Target, a bacterial DUF3224 domain-containing protein: MTKRASGPFDVKLTPMAPESGAVEAAPGRMVLDKRFHGGLDATSQGQMLAVRTPVDGSAGYVAMERVSGTLDGRSGTFALQHSGTMTRGAPQLVITVVPDSGTGELTGLAGSMTIDIAPGGKHSYDFQYTLPDAP

Starting design, a 94-residue minibinder: DDVNFEEYPNVDEEDLKKVPGLKEIVIELVREGRKKYPDYDLIEIFMLKDGNVVITFKDKDGNQAFIFYVPKDKEYYEYEYDDKLPFMAVYRKR

Predicted starting complex, target first:
Amino acid sequence: MTKRASGPFDVKLTPMAPESGAVEAAPGRMVLDKRFHGGLDATSQGQMLAVRTPVDGSAGYVAMERVSGTLDGRSGTFALQHSGTMTRGAPQLVITVVPDSGTGELTGLAGSMTIDIAPGGKHSYDFQYTLPDAP
Amino acid sequence: DDVNFEEYPNVDEEDLKKVPGLKEIVIELVREGRKKYPDYDLIEIFMLKDGNVVITFKDKDGNQAFIFYVPKDKEYYEYEYDDKLPFMAVYRKR
Repeated sequence: MTKRASGPFDVKLTPMAPESGAVEAAPGRMVLDKRFHGGLDATSQGQMLAVRTPVDGSAGYVAMERVSGTLDGRSGTFALQHSGTMTRGAPQLVITVVPDSGTGELTGLAGSMTIDIAPGGKHSYDFQYTLPDAP
Repeated sequence: DDVNFEEYPNVDEEDLKKVPGLKEIVIELVREGRKKYPDYDLIEIFMLKDGNVVITFKDKDGNQAFIFYVPKDKEYYEYEYDDKLPFMAVYRKR
């Protein structure tokens, strides 16, 4: 039975130093720190790799992050993986639970997340998920 | 002008002083960033555990610019986050 958690989240981006010997076109690296509110009451830490192209509005990123806290009252951790593109301004984003990454009360967690970034940088999420024990 | 380091909890002025010239470089990078990004506010000076320093500017729309200084190599990097690419950064070496 699919369940849904949603709410706002805060995100902090911290750049990472380029790798030694990296060329100018190498992917940018950022640390991600997030605070989720609402049905997912948690923090996360992760990293992002990103490439922009010379075409305005065209770029891609991947990310991994580990989430720790509560999901609708169940405690544990889990990981999310991101694959995102922007094609001349049109976004496509896939965020899913890394298989078997759930711990504690979140063991067996599976799901996917969508995010929205409103003007002014306000972030919200919609997490659709399943748990083995969920009615 | 001068930076009031007390406003920025992720940097300790005494830690900057332990590295020769670092405090002065950070002040100069803030001055340069204010010139380059006149519509942005300085929101953070962050001395990382590895000794690198990140200076962050942010505008009213959520766009961010970062100046990343590596004292060991005496090299600077600029990164920008813009609202057309909300999950992206572009870095460049100075």

The site centres on the target's K12–P18 stretch, which runs from a strand into a loop and offers a positive charge, nonpolar side chains and exposed backbone. The binder covers it with a largely aromatic sheet face, while a binder loop reaches target Y61 and M86.

All structures and binding effects here, however plausible, are computed rather than measured. Each variant is compared with the template, the best design up to that point.

## Variant 1: D82S/M88D

The D82S/M88D variant is predicted to perform on par with the template, which is kept. Binder position 82 has no stable contact with either side chain. Binder M88 only grazes target A50 and R52, so losing that touch appears to cost little.

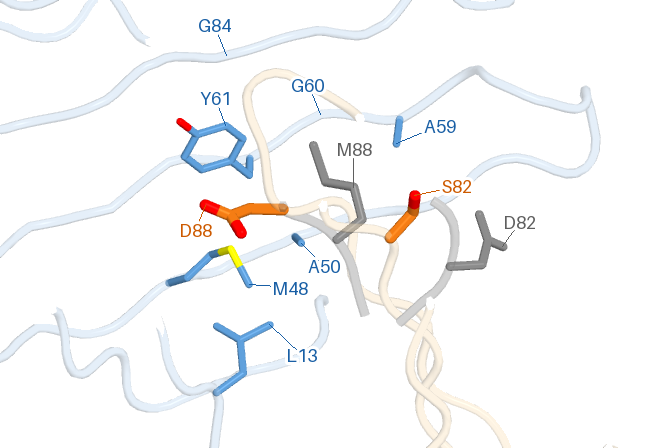
M88D and D82S near target M48, A50 and Y61, with old side chains gray, new ones orange and target residues blue. Throughout, dashed lines are the polar contacts of just the one model drawn; the text goes by what most predictions agree on, which may be fewer bonds.

## Variant 2: K84W/L85Y

With K84W/L85Y, the target is expected to find the binder a far looser partner. In the template, loop residue L85 rests against target G57 and M86, and K84 brushes M86. Two bulky aromatics may crowd this patch, but the variant has no reliable pose to confirm it.

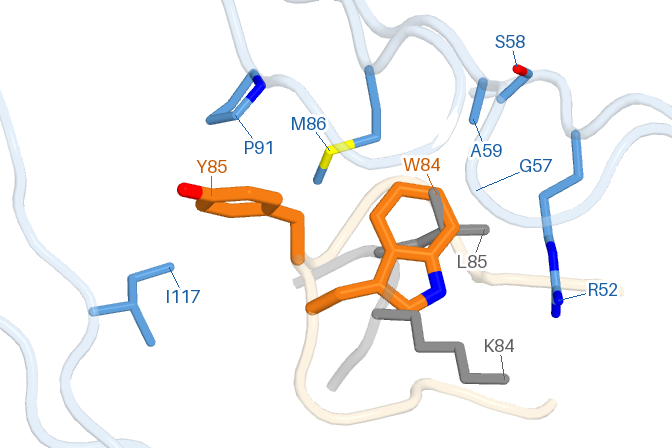
L85Y and K84W overlaid on the template's pose, near target G57, M86 and I117.

## Variant 3: N52F/D82E

The N52F/D82E variant's predicted affinity sinks below the template's. Binder N52, on the second strand, scarcely reaches target A17, and D82 has no lasting partner. The variant cannot be placed with confidence, and these marginal contacts do not explain the loss.

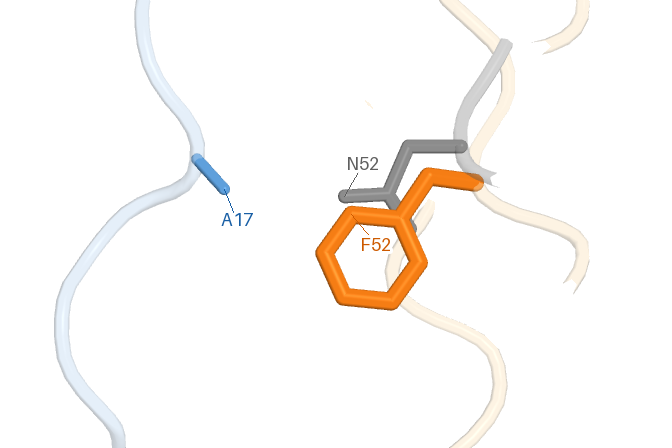
N52F beside target A17.

## Variant 4: L85F/V90I

As modelled, L85F/V90I performs about as well as the template and is not adopted. Binder F85 lies against target Y61, T85, M86 and P91, while I90 gains a light touch on target E24 and A26. An aromatic ring therefore fits at 85, although the broader contact brings no evident benefit.

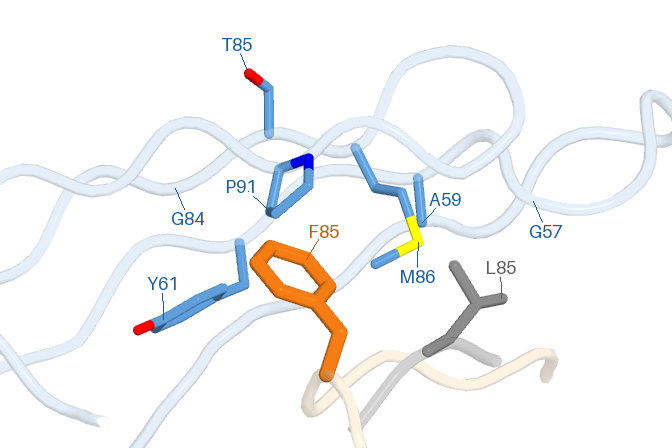
L85F among target Y61, T85, M86 and P91.

## Variant 5: M88E/Y91F

Given M88E/Y91F, the variant is expected to fall short of the template. Binder M88 only skims the target, Y91 on the fifth strand has no stable contact, and no dependable pose emerges. Since aspartate is tolerated at 88, negative charge alone is an unconvincing explanation.

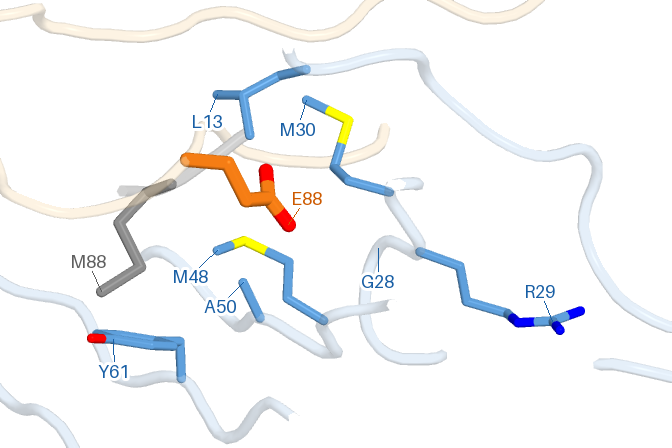
M88E near target M30, M48 and A50.

## Variant 6: Y79I/K84Y

Relative to the template, Y79I/K84Y makes a poorer predicted binder. Binder Y79, on the fourth strand, lies against target P15 and hydrogen-bonds to the M16 backbone. Isoleucine has neither ring nor hydroxyl, which may explain the loss, but the new pose is uncertain and K84Y could contribute.

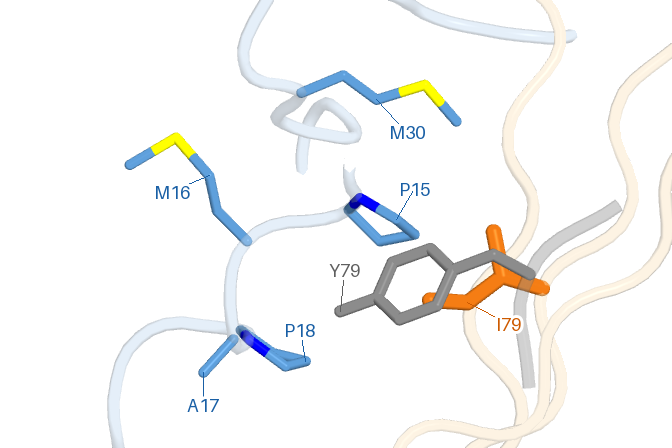
Y79I near target P15, M16 and M30.

## Variant 7: F46E/D73R

The F46E/D73R variant is predicted to outperform the template and takes its place. On the binder's first strand, F46 lies against target K12, whereas E46 forms a salt bridge with it, taking over from binder E44. In a binder loop, R73 hydrogen-bonds to the target's P18 backbone, where D73 has no stable contact. Binder L48 also settles against target T14. Both new polar contacts plausibly help, though their shares are not separated.

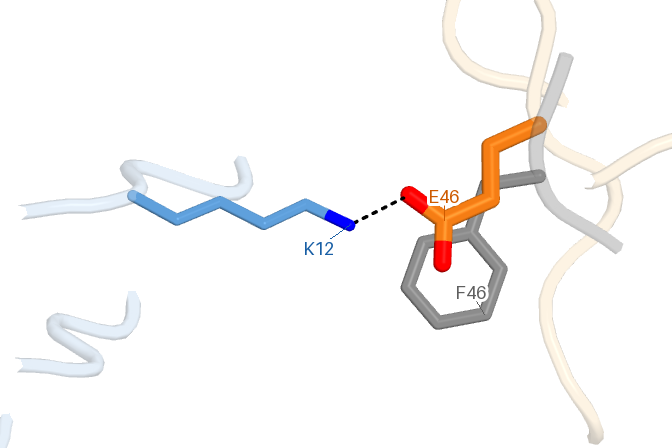
F46E beside target K12.

## Variant 8: N10Q/Y77E

With N10Q/Y77E, the binder is modelled as a far looser partner. Binder position 10 loses only a faint contact with target K12. On the fourth strand, E77 still meets target P18, but glutamate is probably a poor substitute for an aromatic ring against proline. The pose shifts: binder L48 leaves target T14, and Y79 loses target M16 and M30. A restored salt bridge from binder E44 and new packing by M88 do not compensate.

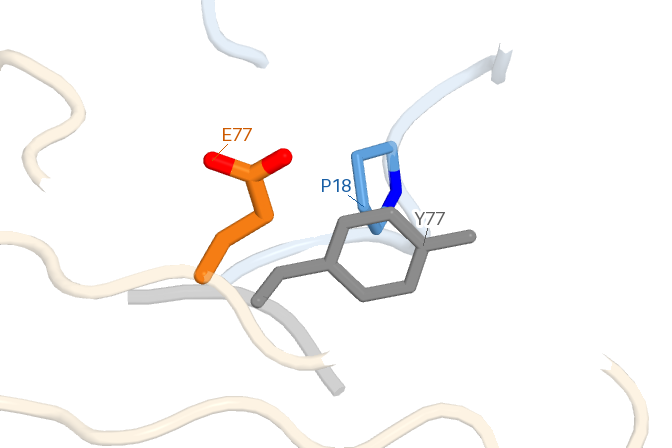
Y77E beside target P18.

## Variant 9: V54A/R73V

The V54A/R73V variant's computed affinity falls below the template's. On the binder's second strand, alanine hardly reaches target P15, which V54 covers. Valine at 73 loses the hydrogen bond to target P18. Either loss could account for the decline.

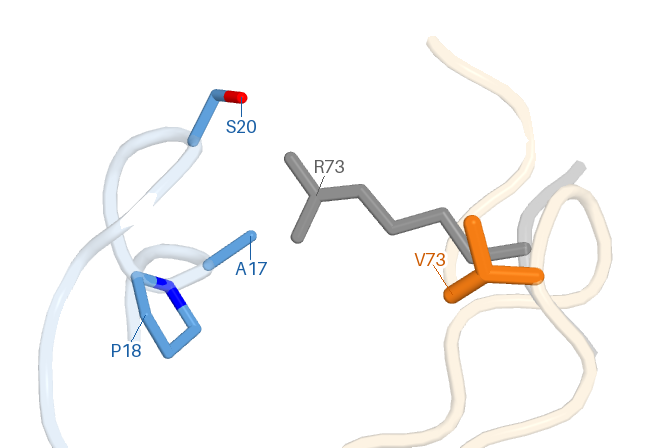
R73V near target A17, P18 and S20.

## Variant 10: D83A/K84S

In the prediction, D83A/K84S performs on par with the template, which stays. Binder position 83 trades a hydrogen bond to target H123 for slight contact with I117 and G121, and position 84 stops brushing target M86 and I117. Neither charged loop residue seems essential.

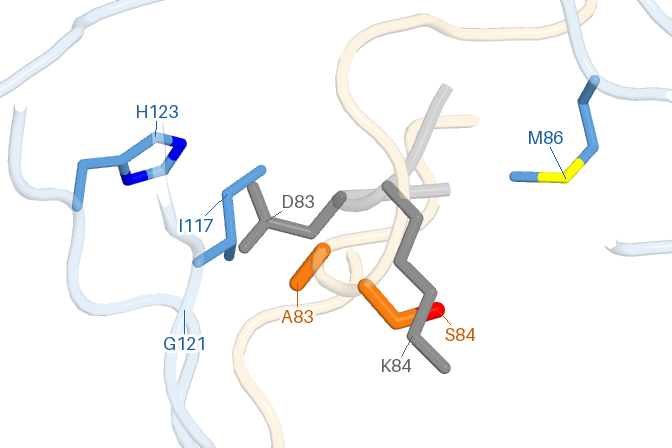
D83A and K84S near target M86, I117, G121 and H123.

## Variant 11: E80N/Y81E

Given E80N/Y81E, binding is expected to be weaker than the template's. On the binder's fourth strand, N80 loses the salt bridge to target R52, and E81 gives up the tyrosine's packing against target L13 and M48. Both merely graze R52, so moving the acid one position along apparently does not preserve the pairing. Binder D83 also loses its bond to target H123.

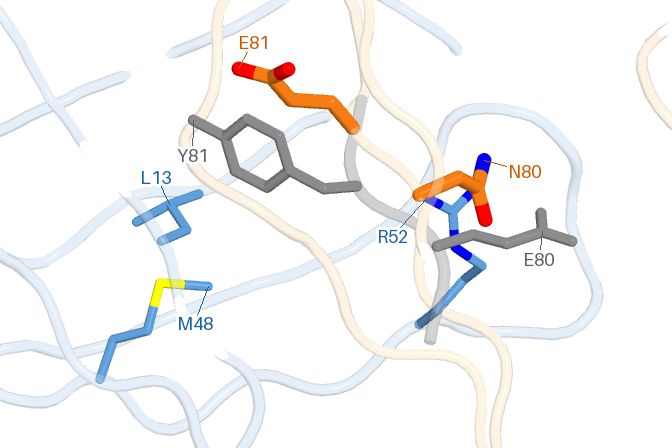
Y81E and E80N near target L13, M48 and R52.

## Variant 12: D61S/A89V

D61S/A89V makes an equivalent predicted binder and is not carried forward. Binder position 61 remains in light contact near target G121. V89 adds packing against target G28, M30 and A50, while binder D83 loses its bond to H123. The changes may offset each other, or both may matter little.

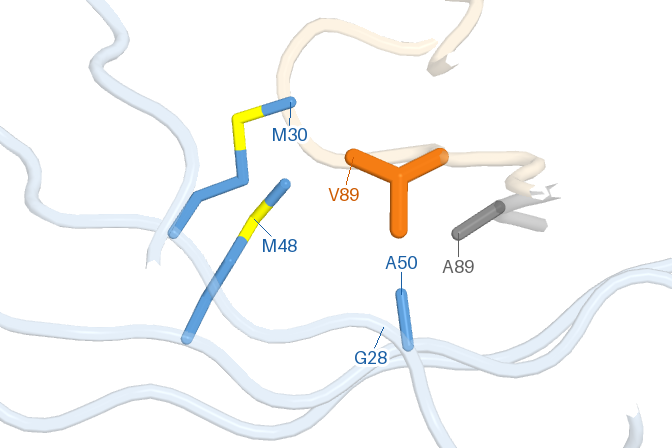
A89V near target G28, M30 and A50, with the template overlaid on the new pose.

## Variant 13: F68V/Y77P

The F68V/Y77P variant is predicted to perform far worse than the template. Binder F68, on the third strand, covers target P15, M16 and A17, and Y77 covers P18. Both rings are removed, and proline may also disrupt the fourth strand because it lacks a backbone NH. No trustworthy pose is available to test this.

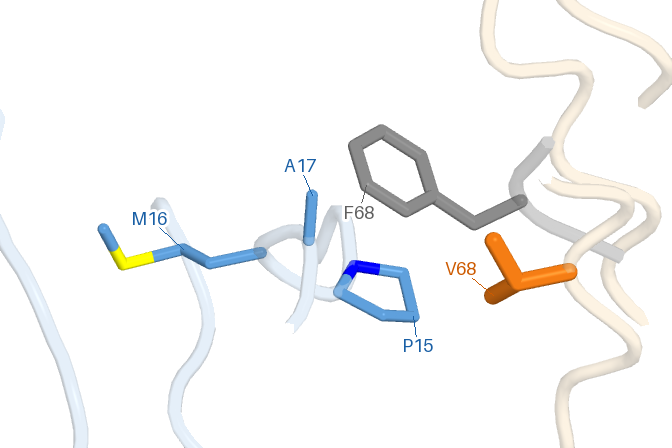
F68V beside target P15, M16 and A17.

## Variant 14: E46K/Y79T

With E46K/Y79T, the target is expected to find the binder a looser partner. Binder K46 puts a like charge near target K12, whose salt bridge returns to binder E44. T79 keeps target P15 but loses M30 and the M16 backbone bond, probably for lack of reach. The bond from binder D83 to target H123 also goes, and extra packing by binder L85 and M88 does not make up the difference.

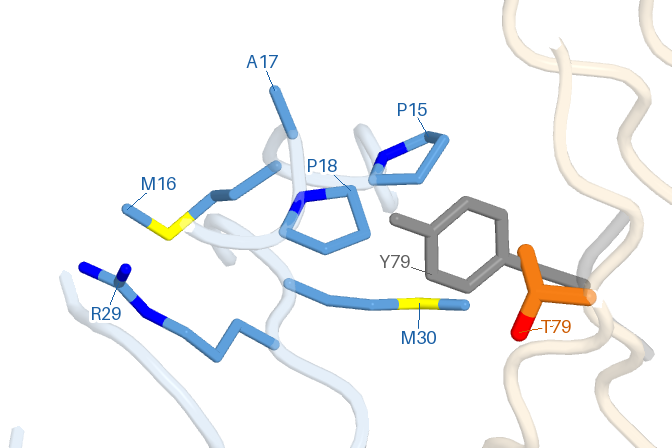
Y79T near target P15, M16 and M30.

## Variant 15: D83V/L85G

The D83V/L85G variant's predicted affinity rises above the template's, and both replacements are kept. Binder V83 sits against target I117 instead of bonding to H123, while G85 gives up most of the leucine's packing. Binder Y81 now hydrogen-bonds to H123, and D61 forms a backbone-to-backbone bond with target G121. A nonpolar residue at 83 and a more flexible loop may together let the binder seat better.

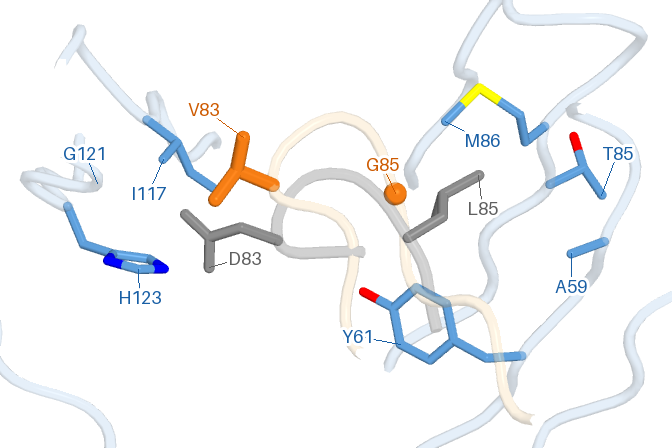
L85G and D83V near target M86, I117, G121 and H123.

## Variant 16: F68L/M88L

F68L/M88L makes a better predicted binder and becomes the template. Binder L68 keeps target P15 and A17 but loses M16. Position 88 exchanges packing against target A50 for a slight touch on R52. These reduced contacts do not explain the gain.

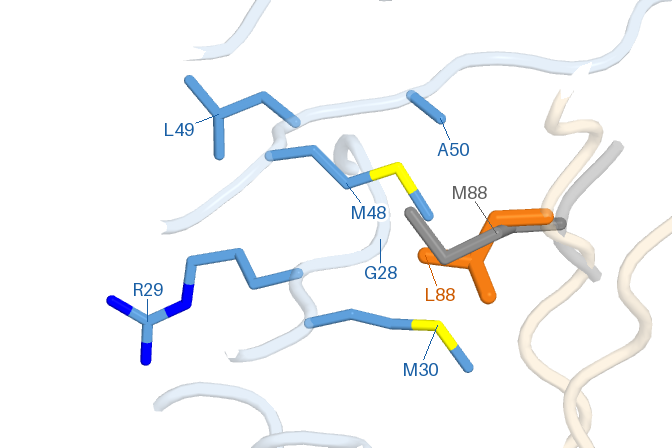
M88L near target M30, M48 and A50.

## The resulting design

The best design carries F46E/F68L/D73R/D83V/L85G/M88L. It is predicted to bind far better than the start, and its interface is modelled with confidence.

Final sequence: DDVNFEEYPNVDEEDLKKVPGLKEIVIELVREGRKKYPDYDLIEIEMLKDGNVVITFKDKDGNQAFILYVPKRKEYYEYEYDVKGPFLAVYRKR

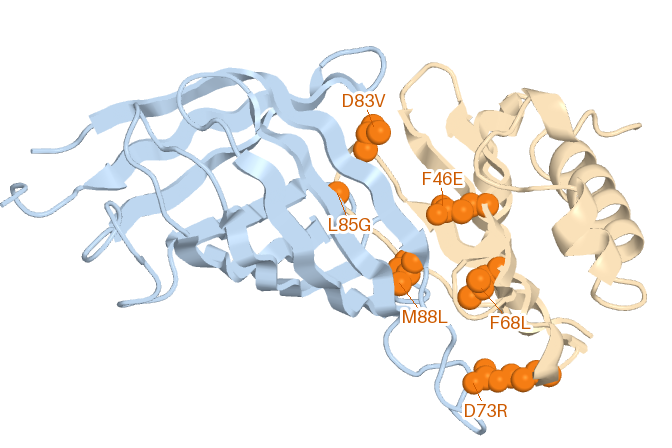
The final complex, with the target pale blue, the binder pale orange and side chains that differ from the start as orange spheres.

## What the predictions favor

Because replacements come in pairs, preferences at single positions are inferences. The predictions favor a nonpolar sheet face over target L13–P18, built from binder L48, V54, F66 and L68, with tyrosines at 77, 79 and 81. Y77 covers target P18, while Y79 and Y81 combine packing with hydrogen bonds to the target's M16 backbone and H123.

Around this core, they favor glutamates at binder 46 and 80, facing target K12 and R52, and arginine at 73 to reach the P18 backbone. In the binder loop, V83 against target I117 pairs well with G85, while binder P86 and F87 cover target Y61, A59 and M86. Added packing from binder 85 or 89 shows no clear benefit.

The predictions argue against removing the fourth-strand tyrosines, especially for an acid or proline at 77. They also disfavor the pairs that put a positive charge at binder 46, shorten 54 and 73, or place bulky aromatics at both 84 and 85.